# A minibinder against the flagellar chaperone FliS

FliS is a bacterial secretion chaperone that binds flagellin before its export. The site considered here is a largely helical surface, where leucines and isoleucines lie among polar side chains.

Target sequence: MVNAAYAVNAYTQTKVTTAYNPVDLIIMLYDGATDFLEKAATAIKMKEVVVKIKYIDKTMAIIEELLKALNFEVGGEIALNLQNLYLHMMRELVLANAKNDINKINHVISLLRNLREAWVQIRNQV

Starting binder, 94 residues: SKPMRKALKEVAKDADPEDVKELEELLKKAEENPEFGIEFLLKFTILMIRLAAIIYNAAKDSPEETERKLEKFRKDVKKAIKELKEILEKIEAQ

In silico complex, binder last:
């Protein structure tokens, strides 16, 4: 029988030293990434190259932490799907940075917001 | 892809059979078109996460509450199919 909790299991093997629910930490990371990407998009509009690079790099670091936290042995297909989505986001951000492409930044923000809502629903039910 | 097809079989246990057939057809389109593939992957991953939460909470929820959540999940599947078909049409019109 497939583990009914395998969505939560994609991250539950990561030890958390705070009182926060592991799902709350994921949501906070998504919010941080979205916030940094909004700042990167503004920096592109303002032609502030150093600021753009700073916030894209901070976003990339958050996505790398989300990738490292995935547990493929327990998380199964959800972990694989999340990995593919995160790698896609990273590829889009590399191109966004090279081409100053705000549409690609907004695409990644949209993906993060959609996934965030799924985690919020889990938080309310677990 | 084979991992996605395995995942689709897990969703099929709690989705309407006609919707499962629709998802299988959309998966074939996703395998043919990388842009649509990302949209399919997003919507399907969200469905999997939602279903997993319902099953996880089934031990704490009453049978009636679990069934209400599963009914909503089936509606979420239909909505995802509709949205994916609209997205596919836009991509193919390019």

Target and binder are modelled together, so every structure and outcome below is computed rather than measured.

The binder's helix 3 lies along FliS, from target H88 at one end to target Q125 and V126 at the other, while binder helix 1 meets target E77. Every substitution is in the binder. Each mutant is built on and compared with the template, the best design so far.

## Along helix 3

When I38->S is introduced, the predicted complex is far weaker. I38, at the near end of the helix 3 interface, packs against target H88, whereas the serine mutant has no reliable placement on FliS. Serine is small and polar, so the loss of nonpolar surface is a likely cause.

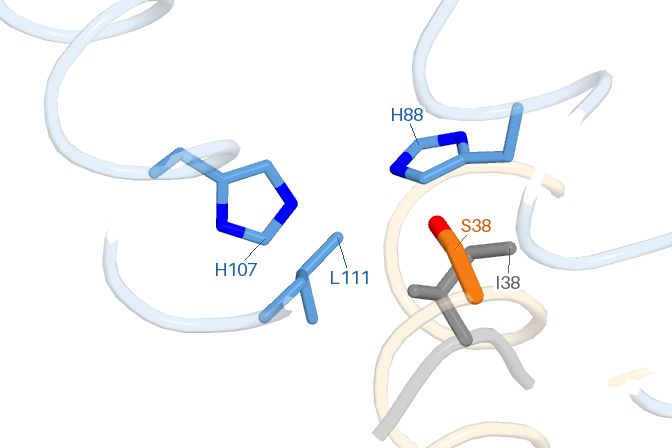
I38->S near target H88, H107 and L111, with the old side chain in gray, the new one in orange and target residues in blue. Dashes in these pictures mark polar contacts in a single prediction; a bond that most other predictions lack is treated as absent in the text.

For the mutant with M48->Y, I49->A and Y56->F, predicted binding strength shrinks sharply. In the template, M48 rests on target E77 and I78, I49 sits among target A7, I78, A118 and I122, and Y56 lies against target A5 and V126. The mutant cannot be docked with confidence. Trimming I49 could hollow out a hydrophobic cluster, but the three effects cannot be separated.

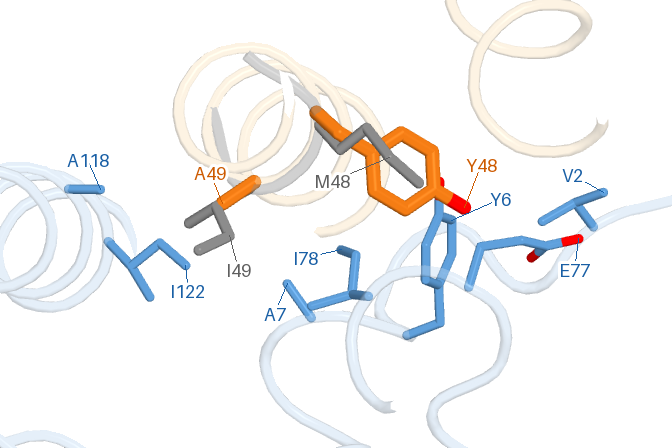
M48->Y and I49->A laid onto the earlier design's pose, with target residues including E77, I78, A118 and I122.

Against the template, the A52->S mutant wins on predicted affinity, and the substitution is carried forward. Alanine in this helix 3 position only grazes target A4, A7 and I78, and serine similarly brushes target Y6, A7 and I78. Such faint contacts do not explain the gain.

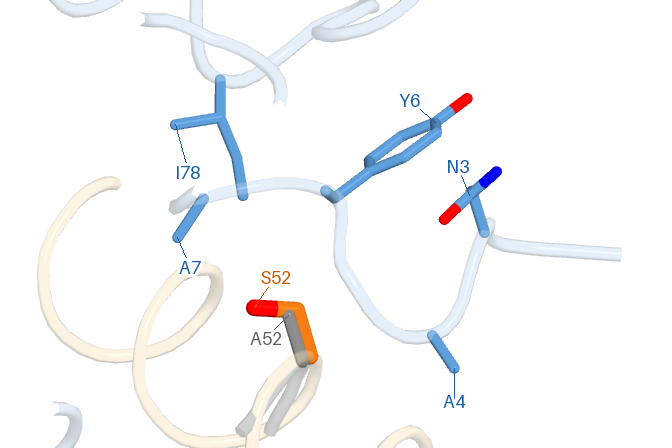
A52->S with target N3, A4, Y6, A7 and I78.

The mutant combining L41->V, T45->A and R50->K shows a large loss in computed affinity. L41 packs on target N81, N84 and L85. T45 hydrogen-bonds to target N81 and lies against target L82 and L85, while R50 hydrogen-bonds to target Q121. With all three shortened, no dependable binding mode emerges. Alanine offers neither threonine's hydroxyl nor its bulk, though this mutant cannot assign the blame.

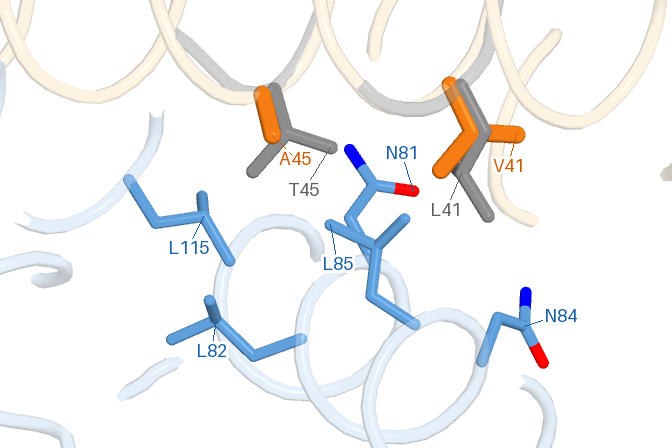
T45->A and L41->V with target N81, L82, N84, L85 and L115.

With I38->H in place, the modelled complex is much weaker. The template's isoleucine sits against target H88, but the histidine mutant's position is uncertain. Since a larger polar residue fares as poorly as serine, the position probably needs aliphatic character as well as volume.

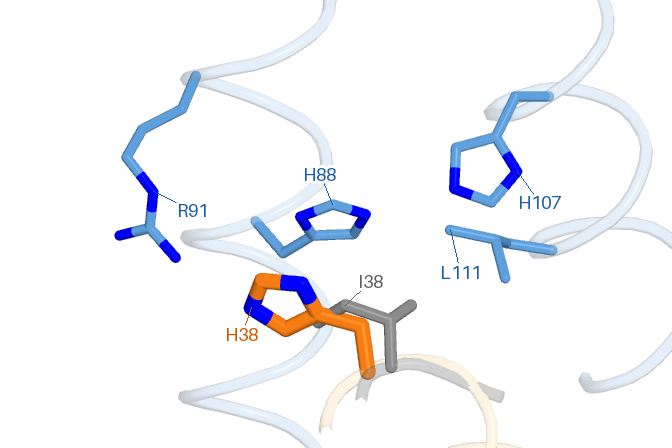
I38->H with target H88, R91, H107 and L111.

For the mutant carrying A7->V, I49->K and A53->P, expected binding strength falls steeply. Binder A7, in helix 1, touches target E77; I49 occupies the hydrophobic cluster; and A53 meets target I122. The model finds no convincing arrangement for the mutant. A charge among nonpolar residues and a proline within a helix are both plausible liabilities, and valine may add crowding.

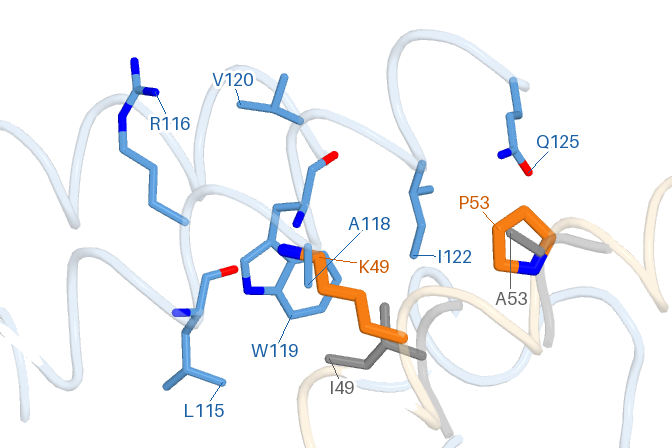
I49->K and A53->P laid onto the earlier design's pose, with target residues including A118, W119, I122 and Q125.

## Helix 1 and the flanks of helix 3

Compared with the template, the K6->I mutant loses on predicted affinity. K6, in helix 1, lies against target E77, while isoleucine makes no lasting contact with FliS. A hydrophobic group may be ill suited to this polar edge, and the lost charge pairing may contribute, but the contacts do not settle the cause.

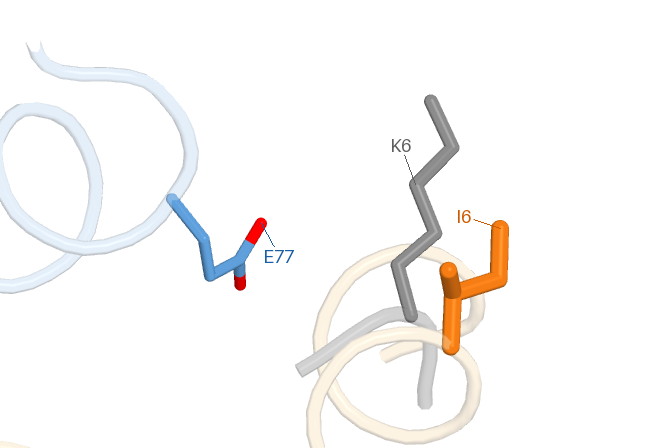
K6->I beside target E77.

Together, E39->S, I49->A and I54->Y bring a large loss in predicted affinity. E39 and I54 sit on the margins of helix 3, just reaching target H107 and Q125 respectively, whereas I49 is well packed. The mutant yields no trustworthy complex. Every mutant that replaces I49 has fared badly, which suggests that it matters, although it never changes alone.

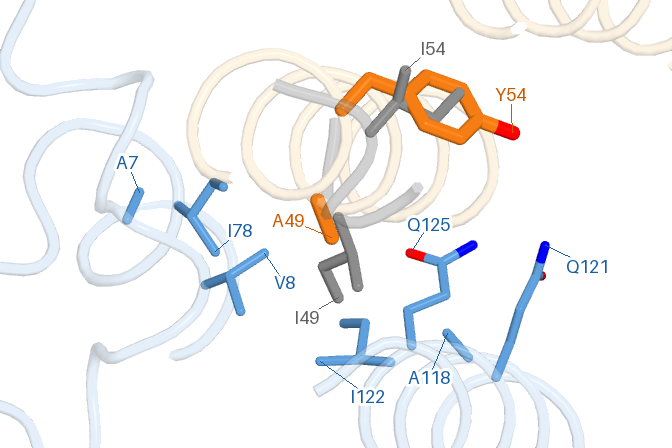
I49->A and I54->Y with target residues including I78, A118, Q121, I122 and Q125.

When L41->W is introduced, the computed complex is far weaker. Leucine fits against target N81, N84 and L85, but with tryptophan the binder has no well-defined seat. The rigid indole is probably too large for this stretch of target helix.

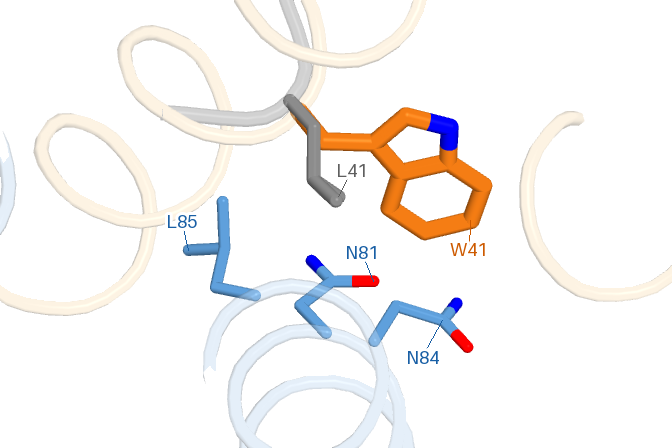
L41->W with target N81, N84 and L85.

For R50->K alone, predicted binding strength grows, and this mutant becomes the template. Lysine keeps arginine's positive charge, its hydrogen bond to target Q121 and its packing on that residue. The unchanged contacts leave the gain unexplained. The result does suggest that R50->K was not the problem in the earlier combination with L41->V and T45->A.

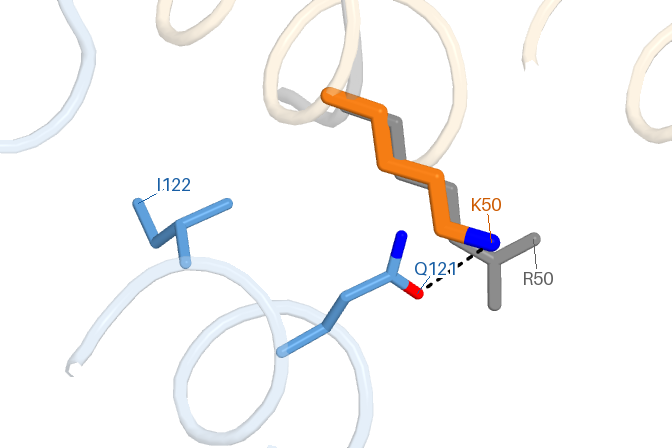
R50->K with target Q121 and I122.

Against the template, the mutant with E39->I, K69->E and K72->I loses heavily on predicted affinity. E39 skims target H107, and in helix 4, K69 and K72 skim target Q125 and Q121 respectively. None of the replacements holds a contact with FliS. So little contact hardly accounts for the drop; altered surface charge or exposed isoleucines might affect the binder itself.

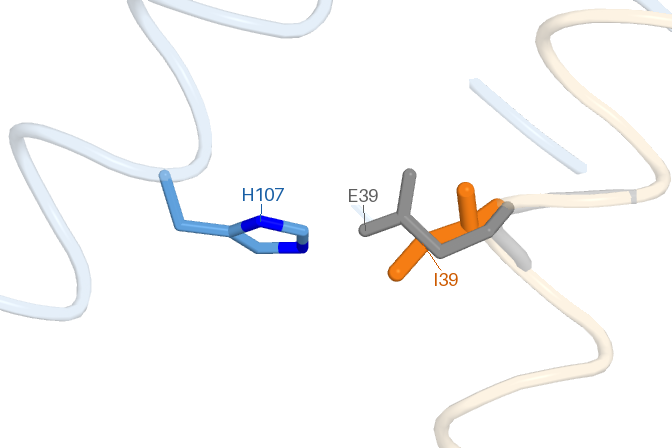
E39->I beside target H107.

The mutant with P3->H, K6->E and A59->D shows a large gain in computed affinity, and all three substitutions are carried forward. In helix 1, P3 and K6 are only in glancing contact with target E77. The new H3 hydrogen-bonds to that glutamate and packs on it and on target L80. E6 has no persistent contact, so a lysine there is evidently dispensable in this setting. Position 59, in helix 3, stays clear of FliS before and after, while binder A53 gains packing on target Q125. H3 is the most visible change, but no single substitution can take the credit.

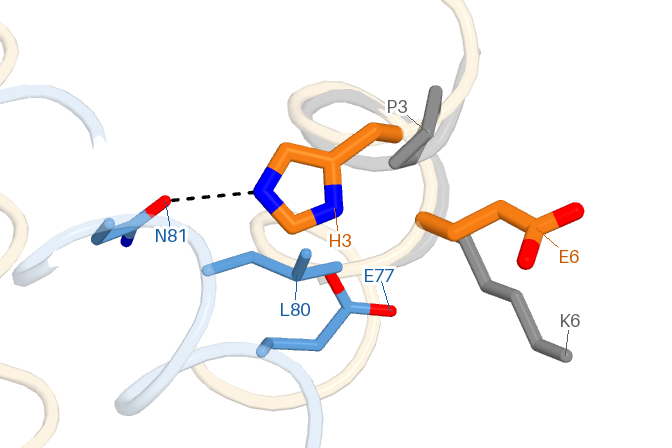
P3->H and K6->E with target E77, L80 and N81.

## The face toward target E77 through H88

When L41->V is introduced alone, the predicted complex is about as tight as before, and the template stays. Valine keeps target N81 and L85 but no longer packs on target N84. Elsewhere, binder H3 loses its hydrogen bond to target E77, and T45 its packing on target L85. Position 41 appears to tolerate a smaller aliphatic residue. This leaves T45->A as the main suspect in the earlier combination, though it is never tested alone and the template has since changed.

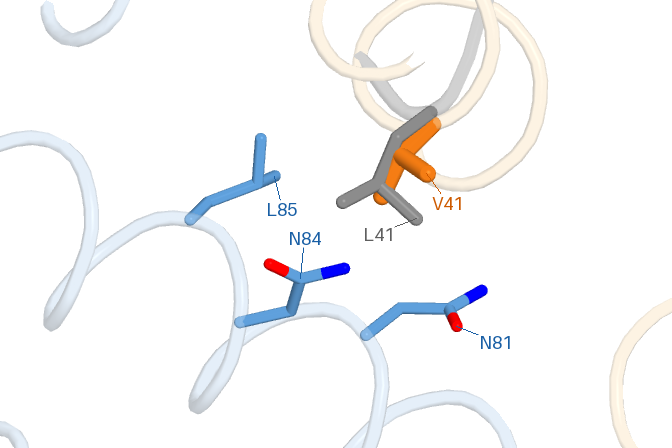
L41->V with target N81, N84 and L85.

For the H3->K mutant, expected binding strength holds about steady, and the template keeps histidine. Lysine gives up the hydrogen bond to target E77 and the packing on target L80, retaining only a light touch on the glutamate. Binder Y56 picks up target V8. The histidine's hydrogen bond therefore seems optional, and is unlikely to explain the earlier large gain by itself.

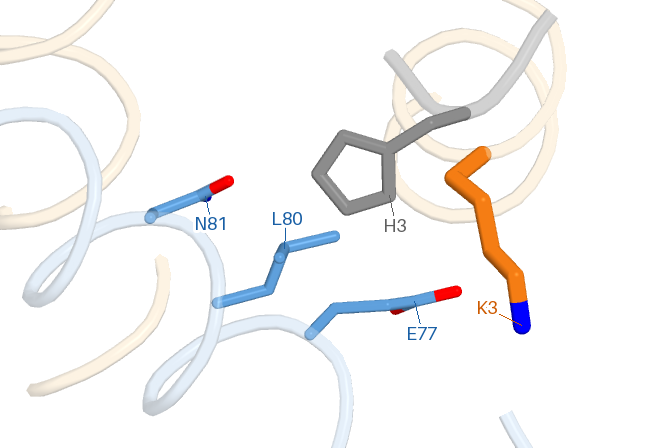
H3->K with target E77, L80 and N81.

Against the template, the M48->Q mutant roughly ties on predicted affinity and is not adopted. Methionine packs on target E77 and I78; glutamine keeps the isoleucine contact and hydrogen-bonds to target N81. Binder T45 loses its own bond to that asparagine, and N57 gains packing on target Q125. One hydrogen bond seems to stand in for another, with a flexible side chain of similar length still fitting.

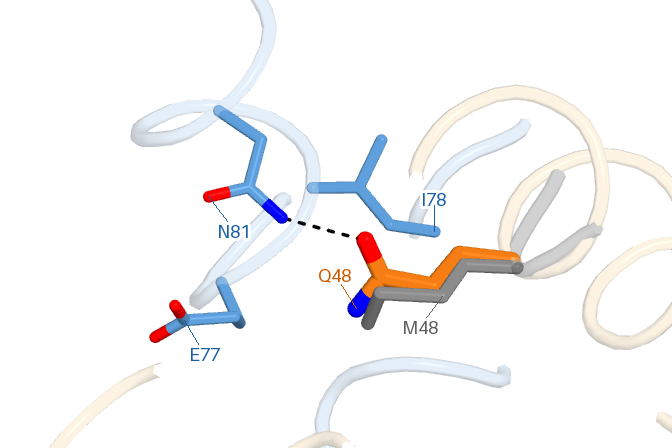
M48->Q with target E77, I78 and N81.

Combined, H3->Q, M48->W and N57->S give a large loss in modelled affinity. Q3 only brushes target E77 and L80, without histidine's hydrogen bond. W48 keeps target E77 and I78 and adds target V2. S57, at the far end of the helix 3 interface, loses asparagine's hydrogen bond to the backbone of target Q125.

Elsewhere, binder I55 and Y56 gain target A4 and V8 respectively, while I38 loses target L111 and A53 loses target Q125. The bulky tryptophan may shift the helix, or the backbone bond may be missed, but neither is isolated.

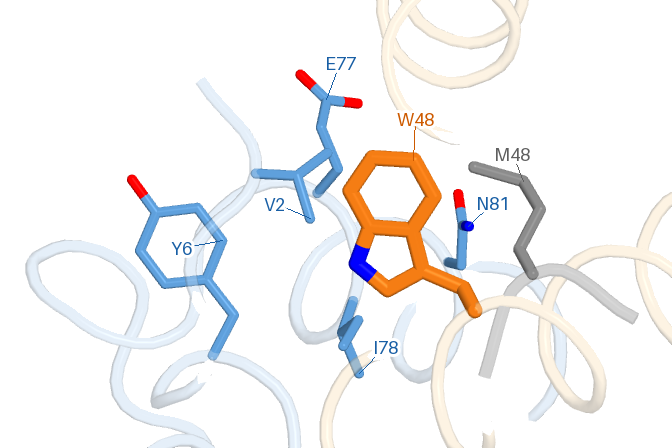
M48->W with target V2, Y6, E77, I78 and N81.

When I38->V is introduced, the predicted complex is essentially no different, and the template is retained. Isoleucine now packs on target H88 and L111, and valine keeps only the histidine. Unlike serine or histidine, valine preserves a branched nonpolar side chain, which appears to be enough.

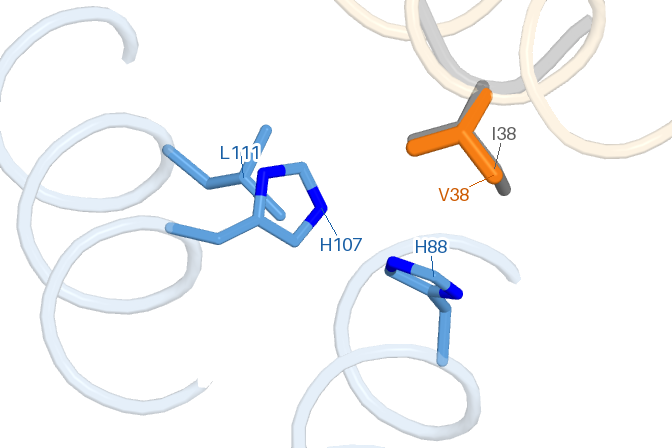
I38->V with target H88, H107 and L111.

## The whole interface

The best design carries P3->H, K6->E, R50->K, A52->S and A59->D. Its predicted binding is far better than that of the starting binder, and its interface is modelled with confidence.

Best design: SKHMREALKEVAKDADPEDVKELEELLKKAEENPEFGIEFLLKFTILMIKLSAIIYNADKDSPEETERKLEKFRKDVKKAIKELKEILEKIEAQ

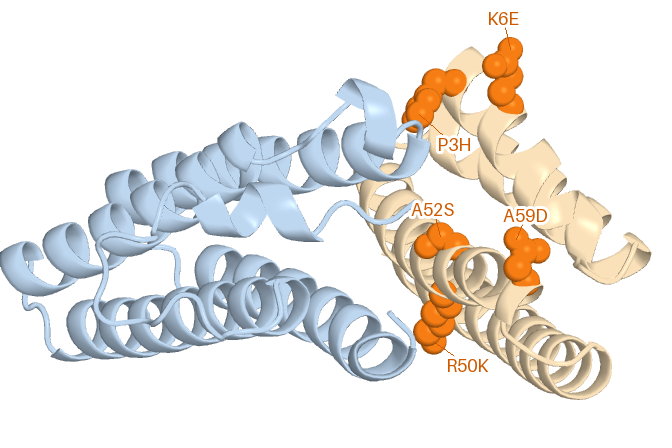
The whole final complex, with the target in pale blue, the binder in pale orange and the side chains that differ from the start as orange spheres.

The predictions favor an unbroken helix 3 with a mostly aliphatic face. Binder position 38 suits isoleucine or valine against target H88, and position 41 suits leucine or valine against target N81 and L85. I49 lies among target I78, A118, W119 and I122, and is best kept, as is T45, though the evidence for both comes from combined substitutions. Binder L42 and I46 cover the target surface from L111 to A118, but were never varied.

Around this core, the models favor flexible methionine or glutamine at binder position 48, lysine at 50 toward target Q121, and serine at 52. The best design also keeps A53 against target I122, Y56 against target V126, and N57 bonded to the backbone of target Q125. In helix 1, histidine or lysine serves at position 3, in the company of E6 and D59.

The predictions disfavor serine or histidine at binder position 38, tryptophan at 41 and isoleucine at 6. Less certainly, they argue against shrinking or charging I49, an aromatic ring at 48, proline at 53, and altering the charged residues at 39, 69 and 72 together.